# Antibody Fv designs against DNA gyrase subunit A

The target is DNA gyrase subunit A from Micrococcaceae.

Target sequence, possibly a single domain: MHESELQTKQEMMILEALVQAIDRREEVFDAIGSSENLDEANLRVSQLLGVGENCGRAVLDMQARRFTRDQRQILALHLEELRSKLSRAQ

Starting Fv, numbered sequentially along each chain: VH: QVQLVQSGAEVKKPGASVKVSCKASGYTFTSYNMNWVRQAPGQGLEWMGNINPGNGNTNYNEKFKNRVTMTRDTSTSTVYMELSSLRSEDTAVYYCARSGFVGFDYWGQGTLVTVSS VL: DIVMTQSPDSLAVSLGERATINCKSSQSLYLLVNDKNYLTWYQQKPGQPPKLLIYWASTRHSGVPDRFSGSGSGTDFTLTISSLQAEDVAVYYCQNLGVDNSTFGGGTKVEIK

Co-folded model of the target and the binder:
Amino acid sequence: MHESELQTKQEMMILEALVQAIDRREEVFDAIGSSENLDEANLRVSQLLGVGENCGRAVLDMQARRFTRDQRQILALHLEELRSKLSRAQ
Amino acid sequence: QVQLVQSGAEVKKPGASVKVSCKASGYTFTSYNMNWVRQAPGQGLEWMGNINPGNGNTNYNEKFKNRVTMTRDTSTSTVYMELSSLRSEDTAVYYCARSGFVGFDYWGQGTLVTVSS
Amino acid sequence: DIVMTQSPDSLAVSLGERATINCKSSQSLYLLVNDKNYLTWYQQKPGQPPKLLIYWASTRHSGVPDRFSGSGSGTDFTLTISSLQAEDVAVYYCQNLGVDNSTFGGGTKVEIK
Repeated sequence: MHESELQTKQEMMILEALVQAIDRREEVFDAIGSSENLDEANLRVSQLLGVGENCGRAVLDMQARRFTRDQRQILALHLEELRSKLSRAQ
Repeated sequence: QVQLVQSGAEVKKPGASVKVSCKASGYTFTSYNMNWVRQAPGQGLEWMGNINPGNGNTNYNEKFKNRVTMTRDTSTSTVYMELSSLRSEDTAVYYCARSGFVGFDYWGQGTLVTVSS
Repeated sequence: DIVMTQSPDSLAVSLGERATINCKSSQSLYLLVNDKNYLTWYQQKPGQPPKLLIYWASTRHSGVPDRFSGSGSGTDFTLTISSLQAEDVAVYYCQNLGVDNSTFGGGTKVEIK
């Protein structure tokens, strides 16, 4: 696998986690709110979304402004662009 | 106060298996992933994998995935790492390390595993 | 996996002088959406486990002296000790926290000249 394809897959994984987090925002903020600290929140959010710690970290670092409908659409379009790029490289 | 206490040094022959334990205290055991990192004499750090102690799910470094097994016992707040089919190049200090938000924030004291004929 | 390459392998520096350690990743550790570099530095003294030193490439962990600083972005990162002290003799490791299985750099041994 070329390094550019690996980087694309990794970006896709993160973007997928961010879009899922926005779509499940009530569950995500419940998990955060019941956590003692960021360390616990990361594991709870990662577990909730079925993602790794790096993706959970990205979700917890996400600015609240990303939860608007237009900001979600920007992330989703970027994700589709990466999926198309990876499909052509195969 | 967070503590990670590992089992004692082991001497093994090639082809055998070793199981190292790491007992956690001072925090909610099931709320943090536990990693295993090894360090051969005079060498750098090598991540072997981790375990989610809440559900038992593991993620292994591909180099080790056919020889390593990580488990946990929530009743004793202990994680285990078992490495099978030992070779002389598996001689190393094995560390458990807790995942924090920004890195591995607490480490065990290390367990020396020596593999020799 | 992301390959982390440190240089130099070892470094001898006079007390009070500057030590500079480099870390290069095979892929970018910068996440644009969050404006963060997911790169962490550790210090390991002889006979001890590693200790967390710097995270997000440039943020000092609690209790870390001001003489330690991190810089860089994307694929190229630097750890600087502005005035080397005797207690800074150690091996320093960078770690990828950006994606997938964690990987460490090969380490840089810092000694007093």

All structures and binding changes described here are computed predictions, and none has been measured.

## 1. Light position 97

The first design mutates L to E at light position 97, where the leucine grazes target N54 and R57. With this mutation, the binder is expected to bind far less tightly than the starting Fv, which remains the incumbent. No reliable binding pose emerges. A glutamate near an arginine might suggest a salt bridge, but the cost of partly burying its charge may outweigh any pairing.

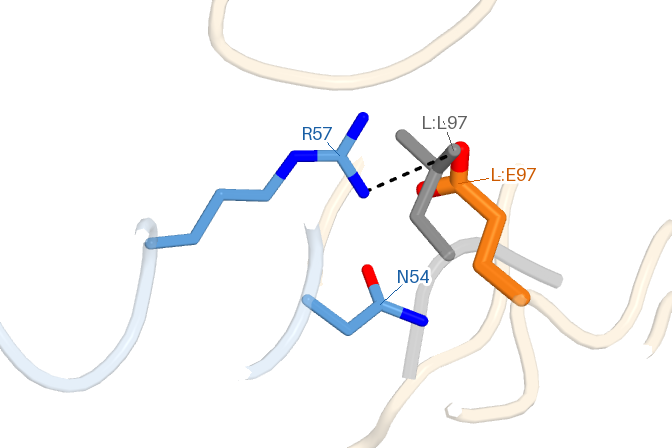
L to E at light position 97, with the old side chain in gray, the new one in orange, and target N54 and R57 in blue. Throughout, dashed lines are the polar contacts of just the one model drawn; the text goes by what most predictions agree on, which may be fewer bonds.

## 2. Light positions 28 and 99

This design pairs S to A at light position 28 with V to I at light position 99. Light S28 brushes target Q7, and light V99 rests against target Q10. The pair may render the binder less potent than the incumbent, and it is dropped. Light A28 still brushes target Q7, light I99 reaches target M13 as well as Q10, and light N34 gains packing against target A58. The added contacts do not explain the decline.

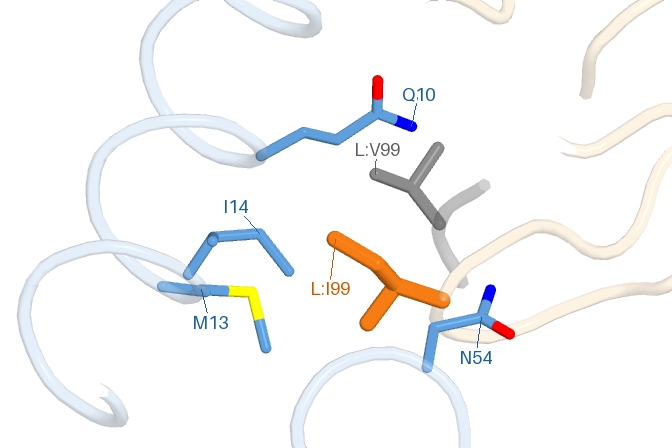
V to I at light position 99, with target Q10, M13, I14 and N54.

## 3. Heavy position 99 and light position 34

The mutations are S to L at heavy position 99 and N to I at light position 34. Heavy S99 hydrogen-bonds to target E53, while light N34 bonds to the backbone of target A58 and lies against D61. Together they are predicted to be highly detrimental to binding, so the incumbent stays. The Fv cannot be placed with confidence. Neither new side chain can form hydrogen bonds, so either could leave a polar partner unsatisfied.

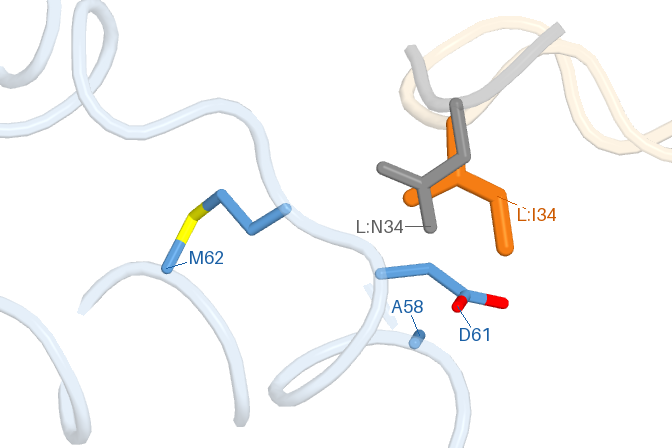
N to I at light position 34, beside target A58, D61 and M62.

## 4. Heavy position 32 and light position 38

Here Y to R at heavy position 32 accompanies Y to I at light position 38. Heavy Y32 hydrogen-bonds to target N37 and leans on D39; light Y38 lies against target R57 and hydrogen-bonds to D61. For predicted binding, the combination is very harmful, and it is discarded. The resulting pose is uncertain. Each tyrosine offers both a flat ring and a hydroxyl, and losing that combination at either site could account for the result.

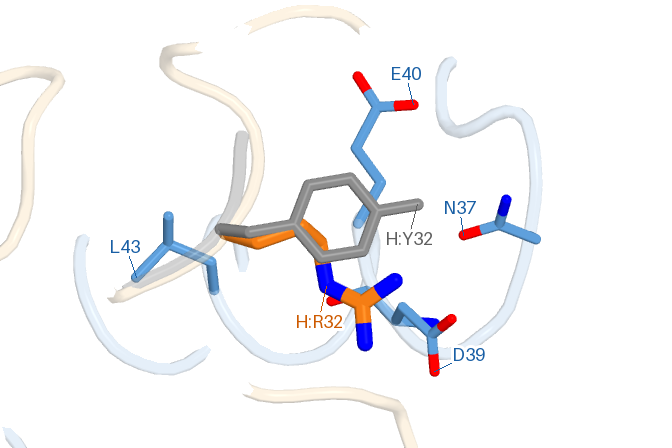
Y to R at heavy position 32, overlaid on the incumbent's pose with target N37, D39, E40 and L43.

## 5. Heavy position 55 and light position 34

N to F at heavy position 55 is combined with N to I at light position 34. Heavy N55 only skims target Q47, whereas light N34 holds the backbone of target A58 and contacts D61. With these mutations, the design likely ranks far below the incumbent as a binder, and neither is kept. There is no dependable pose to inspect. The isoleucine shared with design 3 casts suspicion on light position 34, although it has a partner mutation both times.

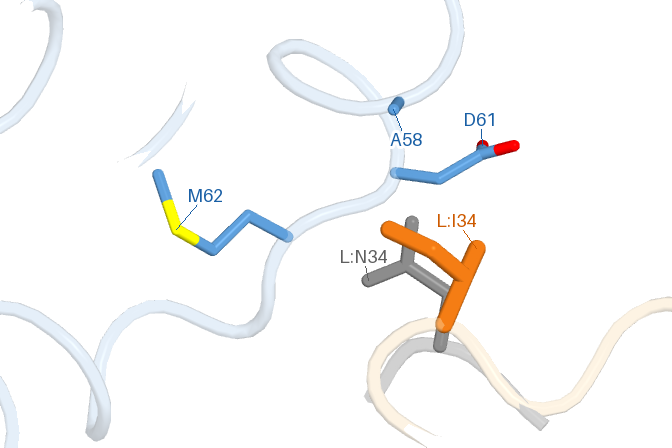
N to I at light position 34, shown with target A58, D61 and M62.

## 6. Light position 100

The mutation is D to R at light position 100, where the aspartate has marginal contact with target M13 and N54. With this charge reversal, the binder is expected to bind about as tightly, and the incumbent stands. The arginine just reaches target N54. Elsewhere, light L97 settles against target R57, and heavy N52 loses its hydrogen bond to target Q47. The position is probably too peripheral for charge to matter much.

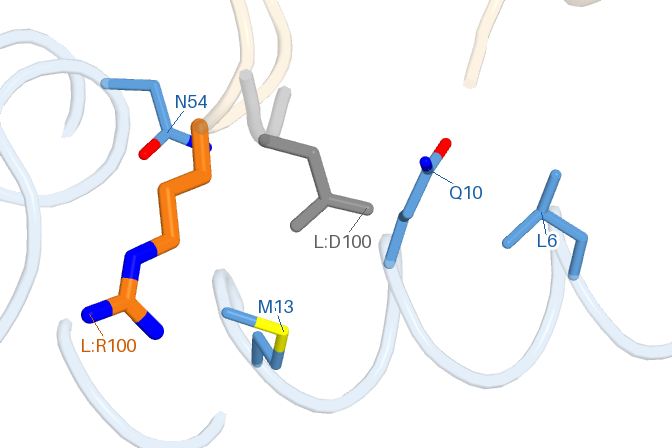
D to R at light position 100, near target L6, Q10, M13 and N54.

## 7. Heavy position 31 and light position 27

This design makes S to V at heavy position 31 and Q to G at light position 27. Heavy S31 contacts and hydrogen-bonds to target E40; light Q27 lies along target L6 and Q7, bonding to the latter's backbone. The mutations may leave the binder about as potent as the incumbent, and they are not adopted.

Heavy V31 keeps the packing without the bond, and light G27 hardly meets target Q7. Meanwhile, heavy N52 gains contact with target L43, light V99 with target I14, and light N34 bonds to the backbone of target M62. The lost interactions may be dispensable, or these gains may offset them.

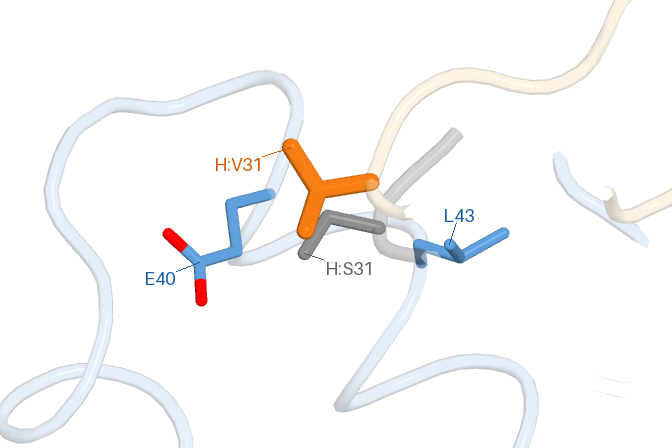
S to V at heavy position 31, with target E40 and L43.

## 8. Light positions 34 and 98

N to H at light position 34 comes with G to D at light position 98. The asparagine bonds to the backbone of target A58 and rests on D61, and the glycine grazes target I14 and N54. Applied to this binder, the pair is predicted to be strongly detrimental, leaving the incumbent in place. No trustworthy pose results. Histidine may miss the asparagine's bonding geometry, or aspartate may bring charge too near the hydrophobic target I14.

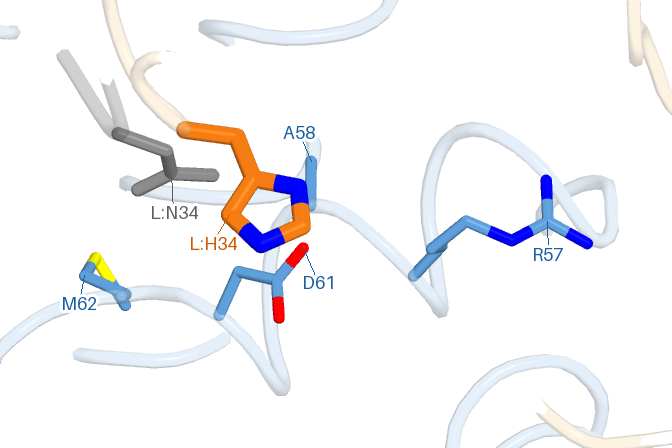
N to H at light position 34, overlaid on the incumbent's pose with target R57, A58, D61 and M62.

## 9. Light positions 97 and 98

The mutations are L to I at light position 97 and G to D at light position 98. The leucine lightly touches target N54 and R57, and the glycine skims target I14 and N54. For modelled binding, the pair is very harmful, and it is set aside. The pose is again unresolved. The aspartate shared with design 8 is a plausible cause, but isoleucine's branching near the backbone could also disturb the loop.

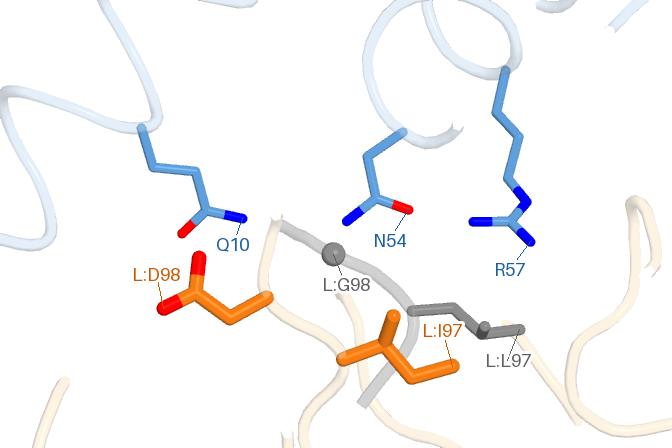
L to I at light position 97 and G to D at light position 98, with target Q10, N54 and R57.

## 10. Heavy positions 30 and 32

This design combines T to Q at heavy position 30 with Y to F at heavy position 32. The threonine brushes target L43; the tyrosine hydrogen-bonds to target N37 and rests on D39. With both mutations, the design likely ranks below the incumbent as a binder and is not kept. Heavy Q30 remains marginal, and heavy F32 keeps the ring contact but loses the bond. Light Q27 also loses its bond to the backbone of target Q7. The missing hydroxyl is the likelier cause, though it is not tested alone.

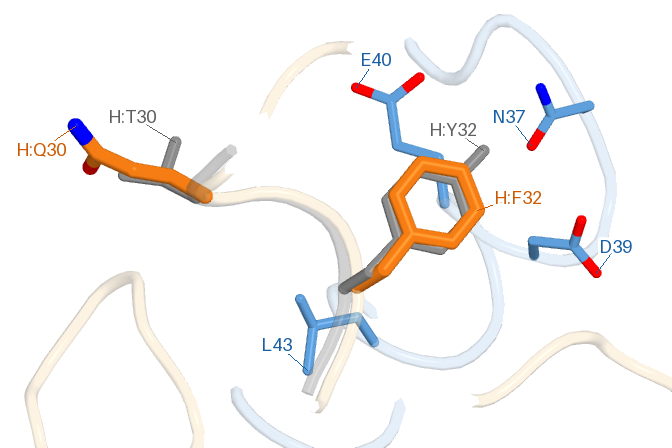
Y to F at heavy position 32 and T to Q at heavy position 30, with target N37, D39, E40 and L43.

## 11. Light position 98

The single mutation is G to P at light position 98, which sits at the edge of target I14 and N54. With proline, the binder is expected to bind less tightly, so the incumbent holds. The pose is too uncertain to assign contacts. Proline restricts the backbone and removes its amide hydrogen, which may keep CDR-L3 from taking a suitable shape.

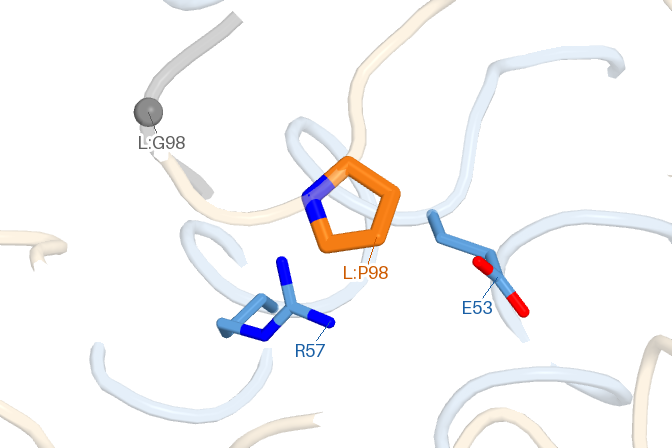
G to P at light position 98, overlaid on the incumbent's pose with target E53 and R57.

## 12. Light positions 28 and 99

S to R at light position 28 is paired with V to T at light position 99. The serine skims target Q7, and the valine sits against target Q10. These mutations may render the binder more potent, and the design becomes the incumbent.

Light R28 forms a salt bridge with target E11, lies against Q7 and bonds to it through its own backbone. Light T99 retains the contact with target Q10. Heavy N52 now meets target L43, light L97 meets target R57, and light N34 bonds to the backbone of target M62, while heavy S31 and light Q27 lose their hydrogen bonds. The new charge pair is a plausible explanation, but threonine may also suit the polar target Q10 better than valine does.

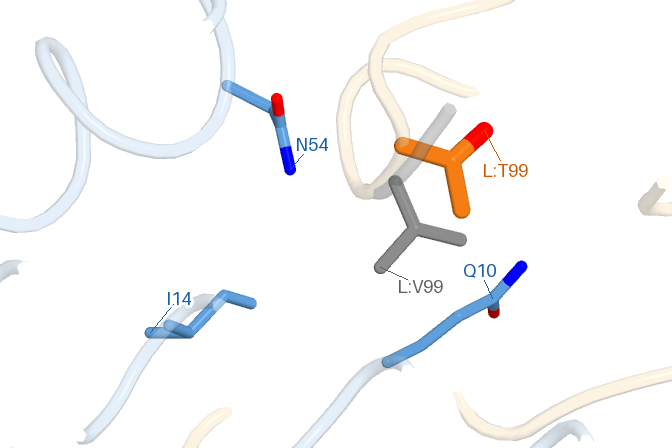
V to T at light position 99, with target Q10, I14 and N54.

## 13. Light position 38

This design mutates Y to K at light position 38. The tyrosine lies against target R57 and D61 and hydrogen-bonds to D61. Applied to the new incumbent, the mutation is predicted to be severely detrimental to binding, and it is rejected. No convincing pose is found. Lysine could in principle pair with target D61, but it gives up the ring and may be repelled by target R57.

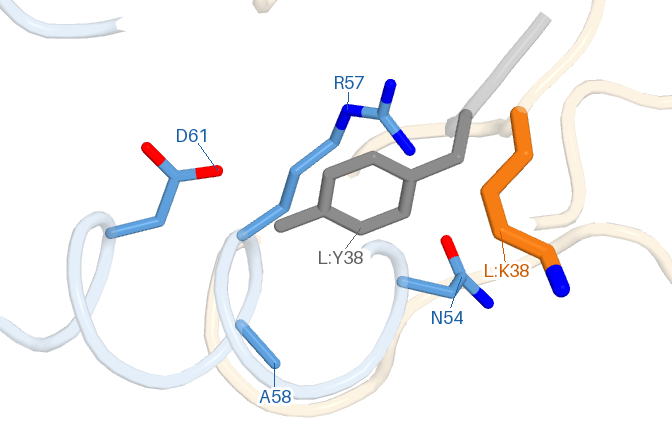
Y to K at light position 38, among target N54, R57, A58 and D61.

## 14. Light position 98

The mutation is G to Y at light position 98. In the incumbent, this glycine's backbone hydrogen-bonds to target N54. For predicted binding, the change is beneficial, and it is carried forward. Light Y98 keeps the backbone bond and adds packing against target I14, while heavy S31 regains its bond to target E40. The ring probably covers hydrophobic surface that glycine leaves open. This suggests that any trouble with aspartate or proline here comes from charge or backbone shape more than from size.

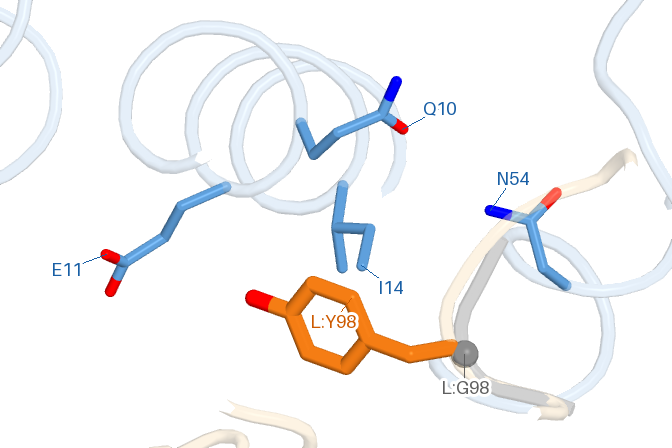
G to Y at light position 98, with target Q10, E11, I14 and N54.

## 15. Heavy position 52

Next is N to T at heavy position 52, where the incumbent's asparagine only grazes target L43 and Q47. With threonine, the design likely ranks alongside the incumbent as a binder, and the asparagine stays. The same faint contacts persist, suggesting that either small polar residue serves.

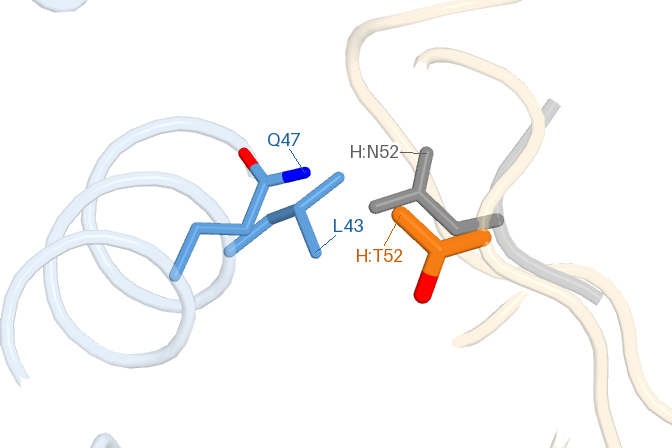
N to T at heavy position 52, beside target L43 and Q47.

## 16. Heavy position 30

This design makes T to I at heavy position 30, which has glancing contact with target L43. With isoleucine, the binder is expected to bind about as tightly, so the incumbent is unchanged. The contact remains slight, and the side chain is probably too distant for added hydrophobicity to help.

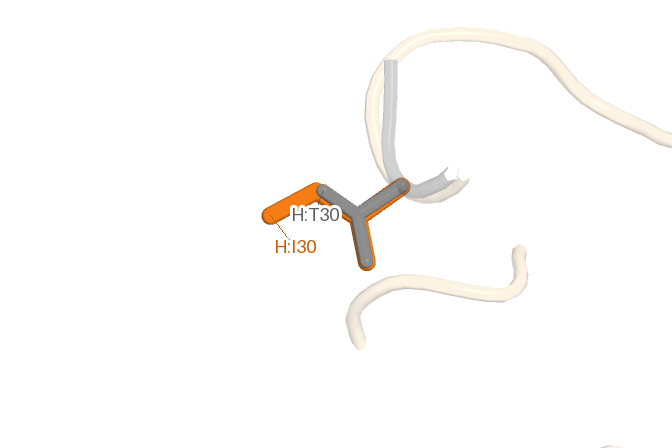
T to I at heavy position 30, with no target residue close enough to draw.

## 17. Light position 100

The mutation is D to N at light position 100, on the fringe of target G52, E53 and N54. It may leave the binder roughly as potent as the incumbent, and it is not retained. Asparagine skims the same residues. As with arginine in design 6, charge here appears to count for little.

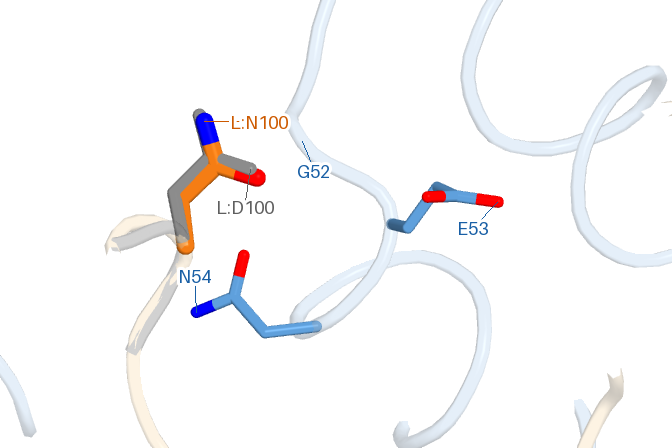
D to N at light position 100, with target G52, E53 and N54.

## 18. Heavy position 105 and light position 32

D to S at heavy position 105 is combined with L to S at light position 32. Heavy D105 sits near the likewise negative target D39, and light L32 has no consistent target contact. Applied to this binder, the pair is predicted to be beneficial, and the design becomes the incumbent.

Neither serine makes a lasting target contact. Heavy Y32 gains packing against target E40, light Y98 reaches target Q10, and the backbone of heavy G100 bonds to target R57. Heavy S31 loses its bond to target E40, and heavy F101 its packing against target D39 and N42. Relief of charge repulsion is the most plausible reason for the gain, though the light mutation may contribute.

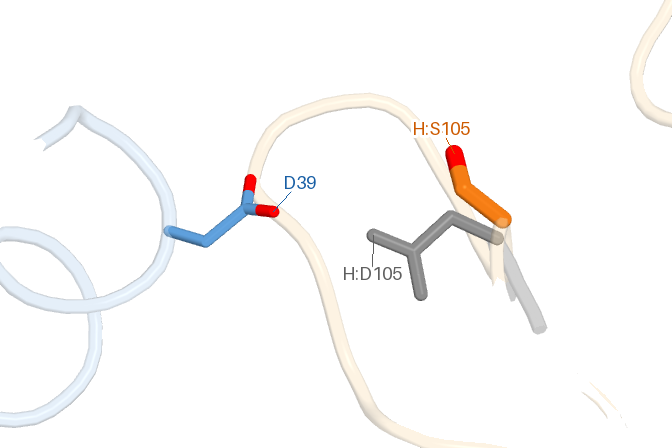
D to S at heavy position 105, with target D39.

## The resulting Fv

Design 18 is the overall best, with a confidently modelled interface and far better predicted binding than the starting Fv. It carries D to S at heavy position 105 and, in the light chain, S to R at position 28, L to S at 32, G to Y at 98 and V to T at 99.

Final sequence: VH: QVQLVQSGAEVKKPGASVKVSCKASGYTFTSYNMNWVRQAPGQGLEWMGNINPGNGNTNYNEKFKNRVTMTRDTSTSTVYMELSSLRSEDTAVYYCARSGFVGFSYWGQGTLVTVSS VL: DIVMTQSPDSLAVSLGERATINCKSSQRLYLSVNDKNYLTWYQQKPGQPPKLLIYWASTRHSGVPDRFSGSGSGTDFTLTISSLQAEDVAVYYCQNLYTDNSTFGGGTKVEIK

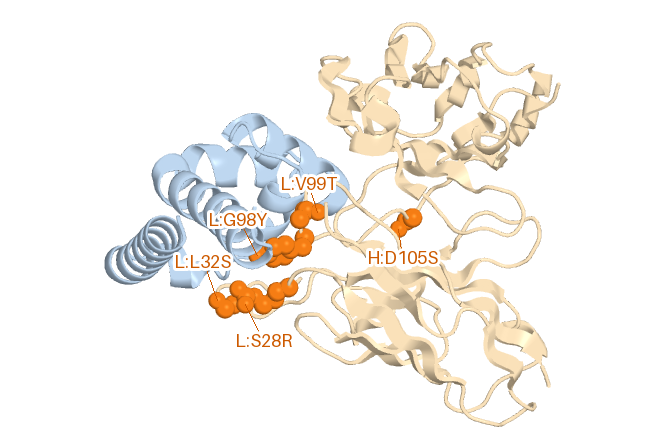
The whole final complex, with the target in pale blue, the binder in pale orange and the side chains that differ from the start as orange spheres.

## What the target wants from a binder

The predictions favor aromatic rings and hydrogen-bonding groups around target R57 to D61, supplied by light Y38, light N34 and heavy F101. They also favor tyrosine at heavy position 32, facing target N37 and D39. Several modelled contacts are never tested by mutation, including those of heavy F101, the salt bridges from heavy R98 to target D39 and light K36 to target D61, and light V33 against target L18, R66 and L75. Small polar residues, heavy N33 and S99, serve target E53.

Along target Q7 to I14, the favored design has an aromatic at light position 98, the only gain traced to a single mutation, plus a positive residue at light 28 together with threonine at light 99. A small neutral residue appears preferable to an acid at heavy 105. Heavy 30, heavy 52 and light 100 tolerate the single mutations tried without benefiting.

The predictions argue against glutamate at light 97, proline at light 98 and lysine at light 38. On the weaker evidence of paired mutations, they also discourage aspartate at light 98 and replacing light N34 or heavy Y32. A nearby opposite charge on the target is not, by itself, enough reason to introduce a charged side chain.